Client: A tryptophan near the end of the target's chain stands out at this site. What surrounds it?

Consultant: A strand surface with threonines, aromatic rings and acidic loops. The target is a peptidase inhibitor family I36 protein from Pseudonocardiaceae. Every structure and binding effect here is a computed judgment of a modelled interface, with nothing measured.

Client: The target sequence is: MTTRGLLTALALTAGALASSGMASSGMAVAQQPDPTCDRGEFCAWAGTNYTGKVHRLDLETANPSECIPLPDKFVARSFVNRLTRDASVFQGATCSTEAEFTTYPGKGTYVPDAPFVVRAIQVWEP

The starting 74-residue minibinder is: MEIYRVTLNYLEGGEQKSEEFEADSLESAIKAAKELLKDKDDPEYEVIYKTDDFMIARIESENITYILEVRKIR

Co-folded model of the target and the binder:
């Protein structure tokens, strides 16, 4: 008779429901930072710690005189510079030096908490 | 009378690090930045961009690239 197996299976599933399955599965992707950024990209996230909406921008060939507003008036709170070039991040969407800005080295700068909200980028000569 | 904000941005051990301070001239800003690096060889710097009010330079010291920013704020 299969009744013994059914009762044992129900007891195990009730015990398993309480803790391990929900804690592990529910948090894995939605809460973890995702700093994935390919070589030759500048990547910018809406949230701190590389969370939320992201724009991965192919800027290795950007003109050094060009101010590059983030797409769609995006506002970033974390970013990664995987360009080979140094890059400035700007609080103002026009790269105004009257607002906040600062410059980070290329080749893998990871900034999990921007010192100010970022609206534009400028990429400097190698 | 003049005040400059001086920033060093760099990677050390894979971690982004920043130092910030004030100086009263471009010359004193560069000197103070180099003193923070504690490099015996007085490292050279390469100007990336410069205006009358602001400069970005690169300093190589102890196999670390430092981005030096000097901004006139007063």
């Amino acid at each position: 008779m299969t009744t013994r197996g059914l009762l044992t299976a129900l007891a195990l599933t009730a015990g398993a429901l309480a803790s391990s399955g929900m804690a592990s599965s529910g948090m894995a992707v939605a809460q973890q930072p995702d700093p994935t950024c390919d070589r030759g990209e500048f990547c910018a996230w809406a949230g701190t710690n590389y969370t939320g909406k992201v724009h991965r921008l192919d800027l290795e060939t950007a003109n050094p005189s060009e101010c590059i507003p983030l797409p769609d008036k995006f506002v970033a709170r974390s970013f990664v510079n995987r360009l080979t070039r140094d890059a400035s991040v700007f609080q103002g969407a026009t790269c105004s030096t009257e607002a906040e800005f600062t410059t980070y080295p290329g080749k893998g700068t990871y900034v999990p908490d921007a010192p100010f909200v970022v609206r534009a980028i400028q990429v400097w000569e190698p | 009378m003049e005040i400059y904000r001086v920033t060093l941005n760099y990677l050390e051990g894979g971690e982004q690090k920043s130092e910030e301070f004030e100086a009263d001239s471009l010359e004193s800003a560069i000197k103070a930045a180099k003193e923070l690096l504690k490099d015996k060889d007085d490292p050279e710097y390469e100007v990336i961009y410069k205006t009358d009010d602001f400069m970005i330079a690169r300093i190589e010291s102890e196999n670390i690239t430092y981005i030096l920013e000097v901004r006139k704020i007063r």

The first round tries I56W. What does the binder's Ile56 touch?

Consultant: From strand 4, it rests against the target's Thr103 and that tryptophan, Trp124. Predicted affinity falls sharply, and no reliable complex emerges. A second indole probably crowds the space.

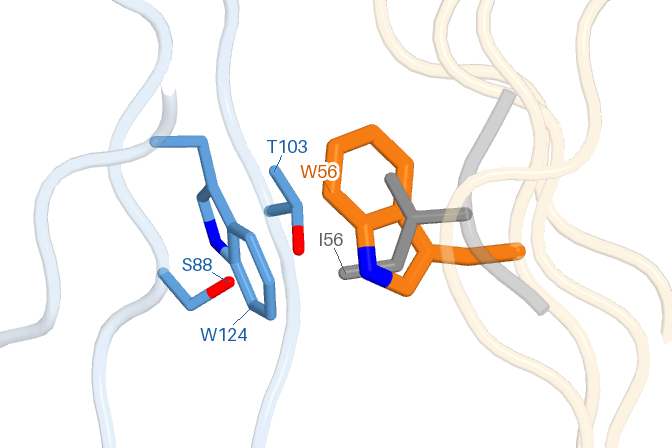
I56W beside target Thr103 and Trp124, with the old side chain gray, the new one orange and target residues blue. Each close-up shows one of several predicted models, with close polar atoms joined by dashes; some don't hold up in repeat predictions, and the text doesn't count them.

Client: What about E69N with R71Q, on strand 5?

Consultant: The binder's Glu69 hydrogen-bonds to target Thr102 and Thr103; its Arg71 bonds to the backbone of target Thr97 and Ala99. Both touch target Phe101. The pair is predicted to be very damaging, leaving placement uncertain. Neutral amides may make weaker hydrogen bonds, though neither mutation is isolated.

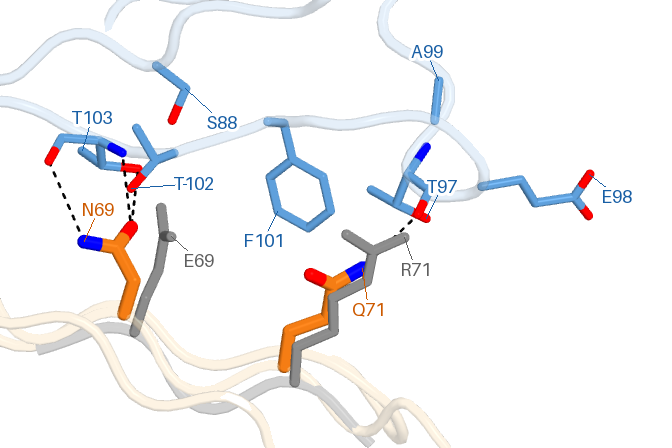
E69N and R71Q along target Thr97 to Thr103.

Client: And I67S?

Consultant: Ile67, also on binder strand 5, lies against target Asp86, Thr103 and Pro105. Serine is computed to be strongly unfavorable. No dependable pose remains, perhaps because this small polar residue leaves a gap.

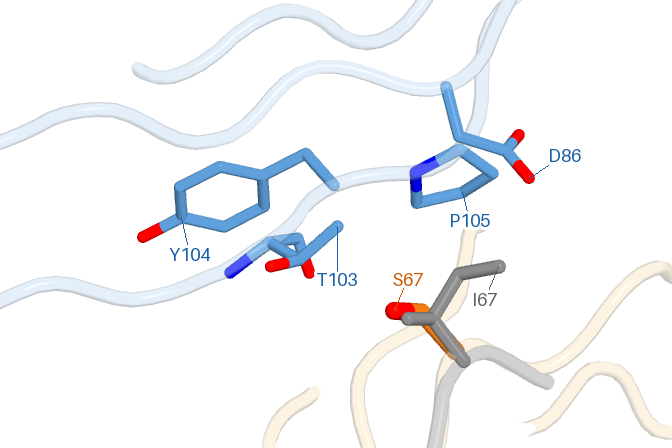
I67S overlaid on the earlier pose, near target Asp86, Thr103 and Pro105.

Client: How do R5K and R71M fare?

Consultant: Arg5, on binder strand 1, forms a salt bridge with target Glu100, while Arg71 holds the loop backbone nearby. Together the mutations are predicted to impair binding severely, with no credible docking. Methionine cannot replace those hydrogen bonds, but lysine could share the blame.

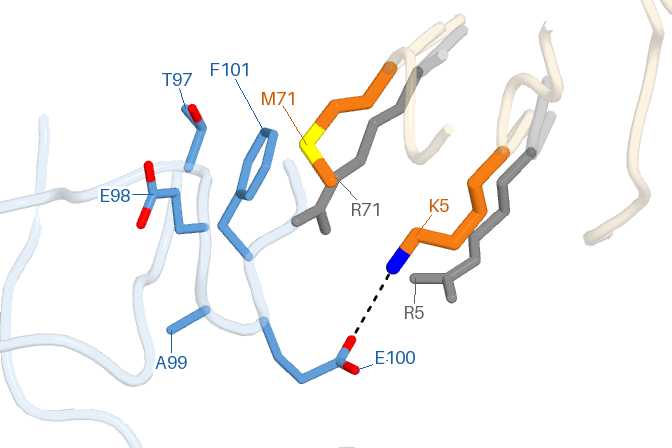
R5K and R71M near target Thr97 to Phe101.

Client: What does R58K do?

Consultant: Arg58, on binder strand 4, pairs with target Asp86. Predicted affinity falls. Lysine keeps the salt bridge, so arginine's reach or broader hydrogen-bonding head may matter beyond charge.

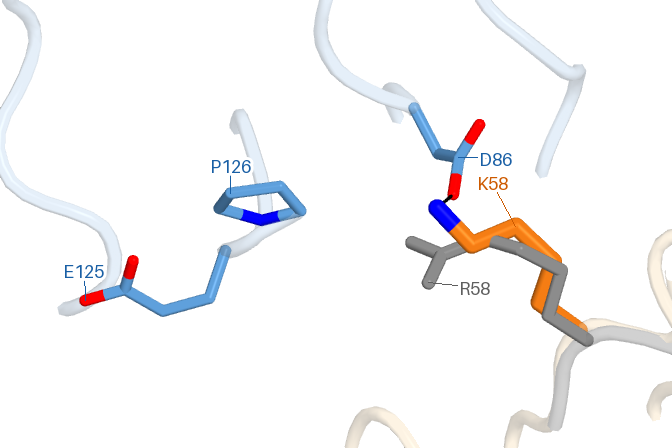
R58K with target Asp86, Glu125 and Pro126.

Client: Next is Q16L, on strand 2.

Consultant: The binder's Gln16 leans on target Tyr104 and Thr109. Leucine is predicted to improve binding, and this becomes the incumbent, our running best. It keeps both neighbors, probably offering the ring a better nonpolar surface. Binder Leu11 also gains target Pro105, and Arg58 bonds to the backbone of target Glu125.

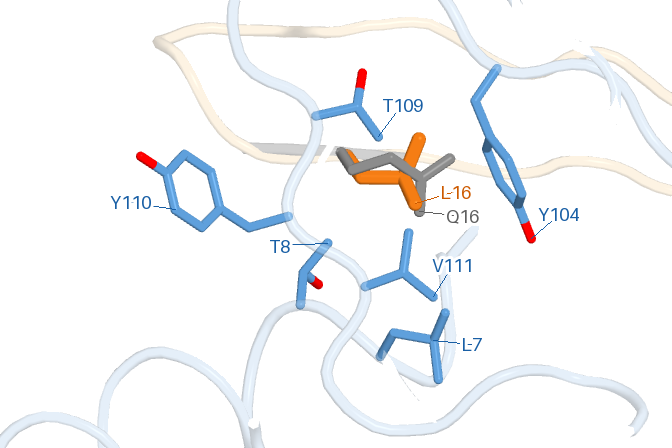
Q16L near target Tyr104 and Thr109, with the old binder overlaid on the new pose.

Client: Now E15H and R71Y?

Consultant: Binder Glu15 has no lasting target contact. In the incumbent, Arg71 bonds to the target backbone from Thr97 to Ala99, pairs with Glu100 and touches Phe101. The result is computed to be highly unfavorable. His15 makes no steady contact, Tyr71 merely touches Thr97 and Phe101, and Leu11 loses Pro105. The missing polar bonds are the likeliest cause.

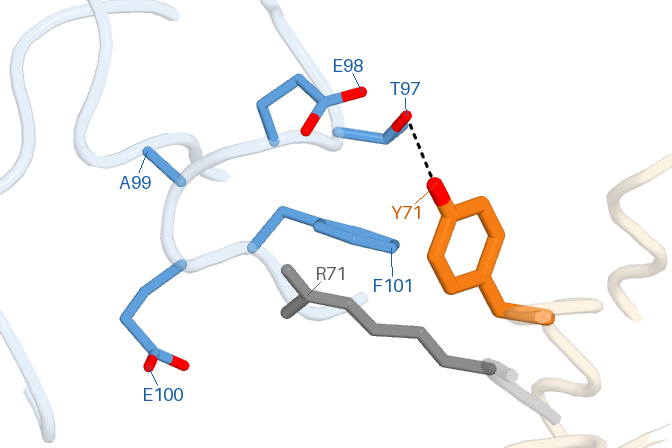
R71Y beside target Thr97 to Phe101.

Client: What happens with F54L?

Consultant: Phe54, on binder strand 4, meets target Thr97 and Phe101. Predicted affinity drops steeply, and the complex cannot be placed with confidence. Leucine is still hydrophobic, so its shape may be at fault.

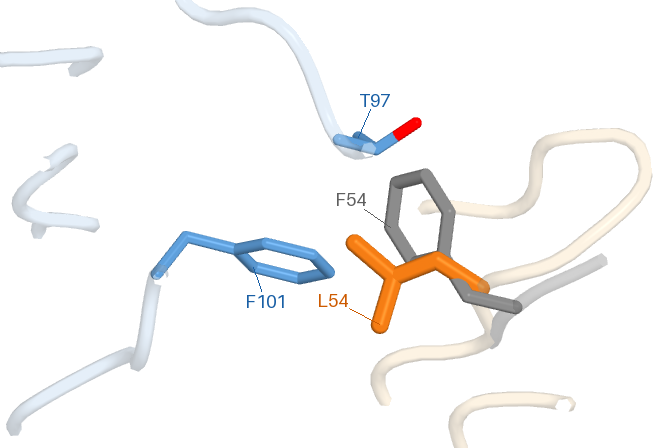
F54L overlaid on the earlier pose, with target Thr97 and Phe101.

Client: And F21L?

Consultant: Phe21, on binder strand 2, has no steady target partner. The mutation is predicted to impair binding. Leucine has no partner either, so contacts don't explain it.

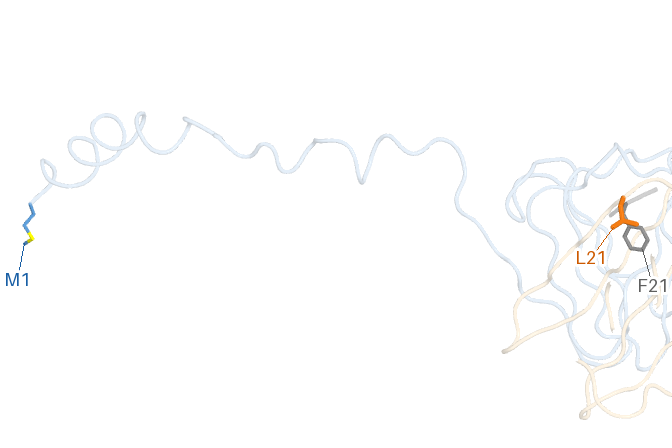
F21L with target Met1.

Client: How about L16Y?

Consultant: The binder's Leu16 sits against target Tyr104 and Thr109. Tyrosine is predicted to be severely damaging, and yields no trustworthy arrangement. Its ring may be too bulky here.

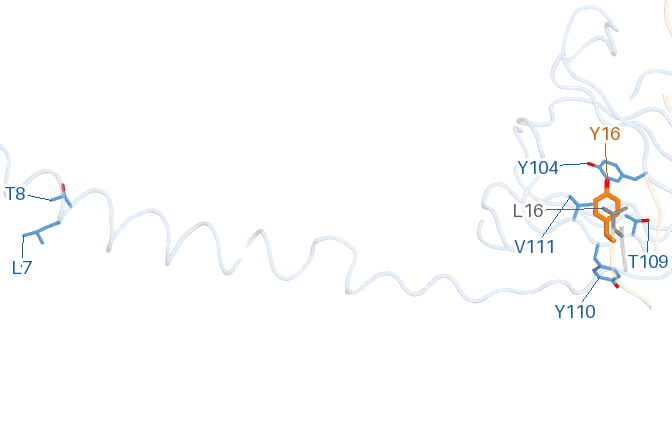
L16Y near target Tyr104 and Thr109.

Client: The next round combines Y10N and E20V.

Consultant: Tyr10, on binder strand 1, grazes target Pro105; Glu20, on strand 2, has no persistent contact. Predicted affinity falls a long way. Neither replacement engages the target, and the binder shifts: its Asn9 loses the Thr103 backbone, Leu11 trades Thr109 for Tyr104, and Leu16 trades Tyr104 for Pro115. The effect is probably indirect.

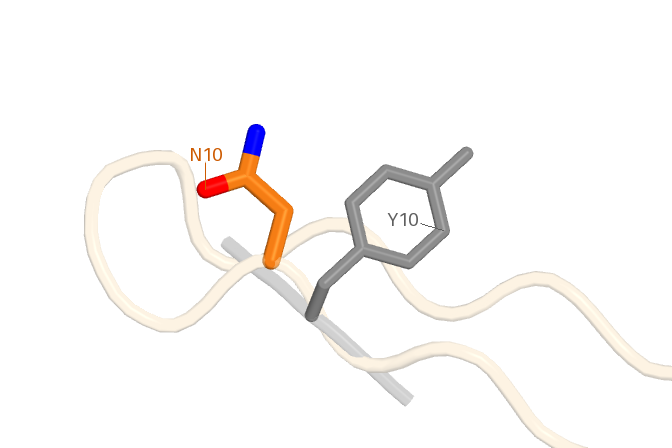
Y10N with the old binder overlaid on the new pose and no target residue near enough to draw.

Client: What of L16W?

Consultant: This again replaces the binder leucine touching target Tyr104 and Thr109. It is computed to be very unfavorable, with no convincing pose. As with tyrosine, a large ring seems not to fit.

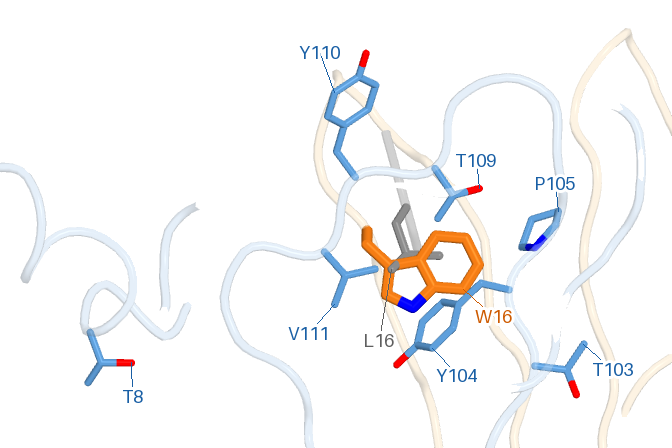
L16W near target Tyr104, Pro105 and Thr109.

Client: And R58V with R71E?

Consultant: Binder Arg58 holds target Asp86 and the Glu125 backbone; Arg71 holds the Thr97 to Glu100 loop. The combination is predicted to impair binding greatly, leaving the docking unresolved. Valine cannot form a salt bridge, and glutamate probably repels the acidic loop; either could be responsible.

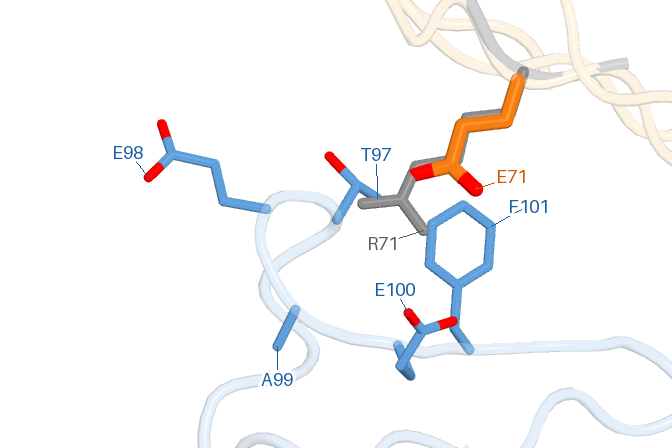
R71E overlaid on the earlier pose, beside target Thr97 to Phe101.

Client: Where does V6Y lead?

Consultant: Val6, on binder strand 1, makes no regular target contact. Predicted affinity falls heavily. Tyrosine makes none either, yet binder Arg5 loses Glu100, and Arg71 loses its bonds to Thr97 and Ala99. The larger ring may distort the binder's sheet.

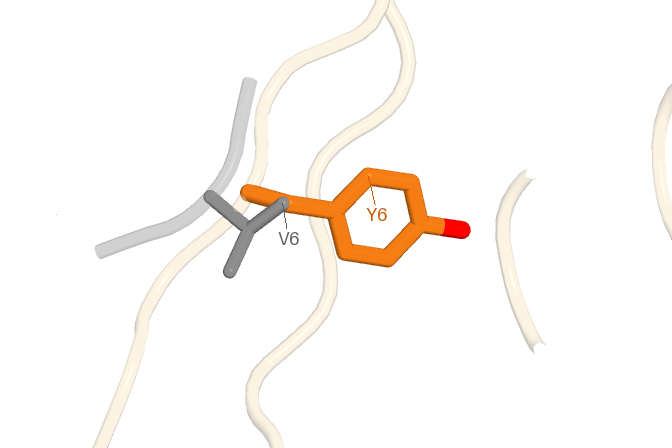
V6Y, with no target residue within drawing range.

Client: Then S18M and E19K?

Consultant: Both positions lie on binder strand 2, without stable target contacts. The pair is predicted to be highly damaging. The replacements gain none, and the contacts offer no explanation.

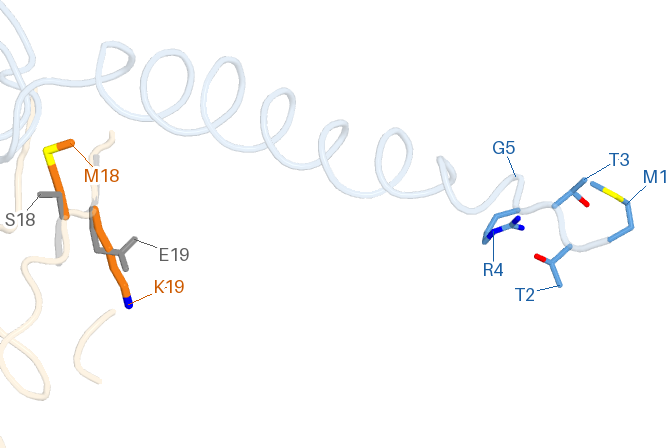
S18M and E19K with target Met1 to Gly5.

Client: How does L16N do alongside F54M?

Consultant: Binder Leu16 touches target Tyr104 and Thr109, while Phe54 touches Thr97 and Phe101. The change is computed to be strongly unfavorable. Asparagine keeps both partners, methionine keeps only Phe101, and Leu11 loses Pro105. Thinner nonpolar contact at either position could account for it.

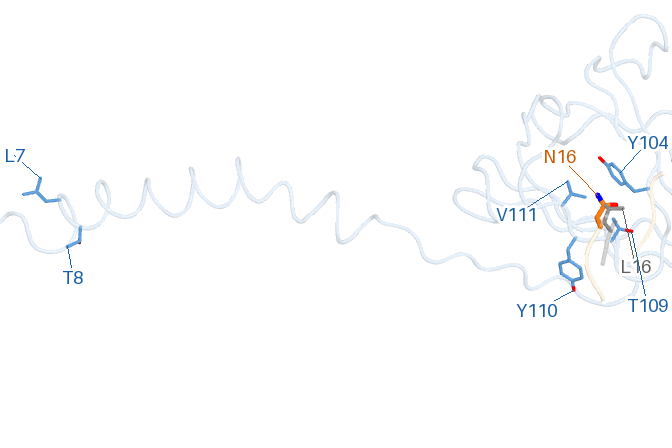
L16N near target Tyr104 and Thr109.

Client: What about I67H and E69Y?

Consultant: Binder Ile67 covers target Asp86, Thr103 and Pro105, and Glu69 hydrogen-bonds to Thr102 and Thr103. Predicted affinity plunges, and no reliable pose is found. Two rings may crowd the target strand while removing a useful carboxylate.

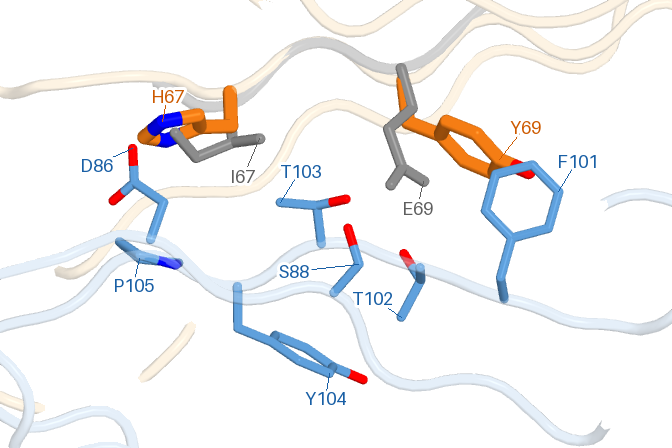
I67H and E69Y overlaid on the earlier pose, near target Asp86, Thr102 and Thr103.

Client: And E69D with R71K?

Consultant: Binder Glu69 bonds to those two threonines, and Arg71 to the neighboring target loop. The pair is predicted to be advantageous and joins Q16L in the incumbent. Aspartate keeps the hydrogen bonds and nestles against Thr103 too. Lysine retains Phe101 and the Thr97 and Ala99 backbone, but gives up Glu98 and Glu100. Shorter groups with the same charges may fit better, though neither earns the credit alone.

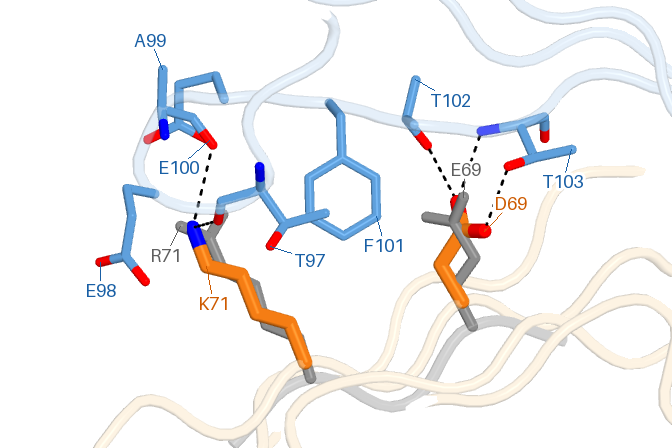
E69D and R71K along target Thr97 to Thr103.

Client: What does F54V do?

Consultant: It replaces the binder ring lying against target Thr97 and Phe101. Predicted affinity rises, and the mutation is carried forward. Valine keeps both contacts, and binder Lys71 gains a bond to the Glu98 backbone. Its compact, strand-favoring shape may suit where leucine's does not, although leucine was tried before positions 69 and 71 changed.

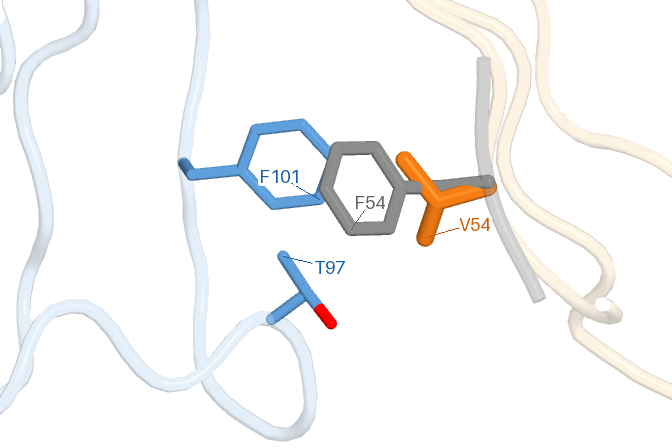
F54V with target Thr97 and Phe101.

Client: Which design comes out best overall?

Consultant: The one carrying Q16L, F54V, E69D and R71K. It is predicted to bind far better than the start, with a confidently modelled interface.

Its sequence is: MEIYRVTLNYLEGGELKSEEFEADSLESAIKAAKELLKDKDDPEYEVIYKTDDVMIARIESENITYILDVKKIR

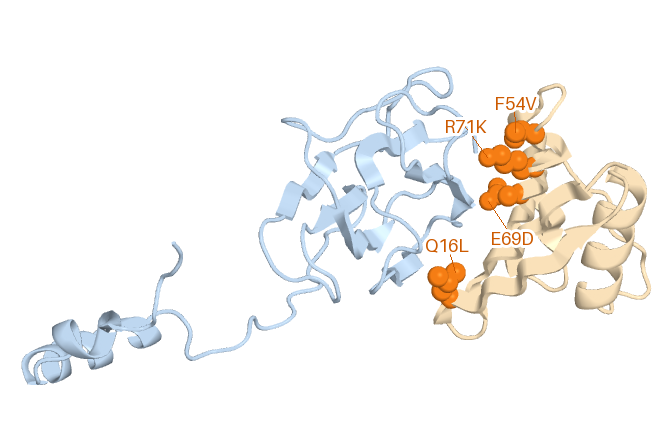
The final complex, with the target pale blue, the binder pale orange and changed side chains as orange spheres.

Client: So what does this target want from a binder?

Consultant: The predictions favor modestly sized nonpolar side chains: Leu16 against target Tyr104, Val54 against Phe101, Ile56 against Trp124, and Ile67 against Thr103 and Pro105. Binder Leu11, Ile48 and Tyr49 add contact but were never varied.

They also favor an acid at binder position 69 for target Thr102 and Thr103, a positive donor at 71 for the Thr97 to Ala99 backbone, and arginine at 58 for Asp86. Binder Asn9 adds hydrogen bonds, and Arg5 pairs with target Glu100. Binder Asp53 sits near target Glu98, a possible repulsion left untested.

They argue against large rings at binder positions 16 and 56, serine at 67, leucine at 54, and losing the charges at 69 and 71. Positions away from the interface need care too, since mutations at 6 and 21 lower predicted affinity without steadily touching the target.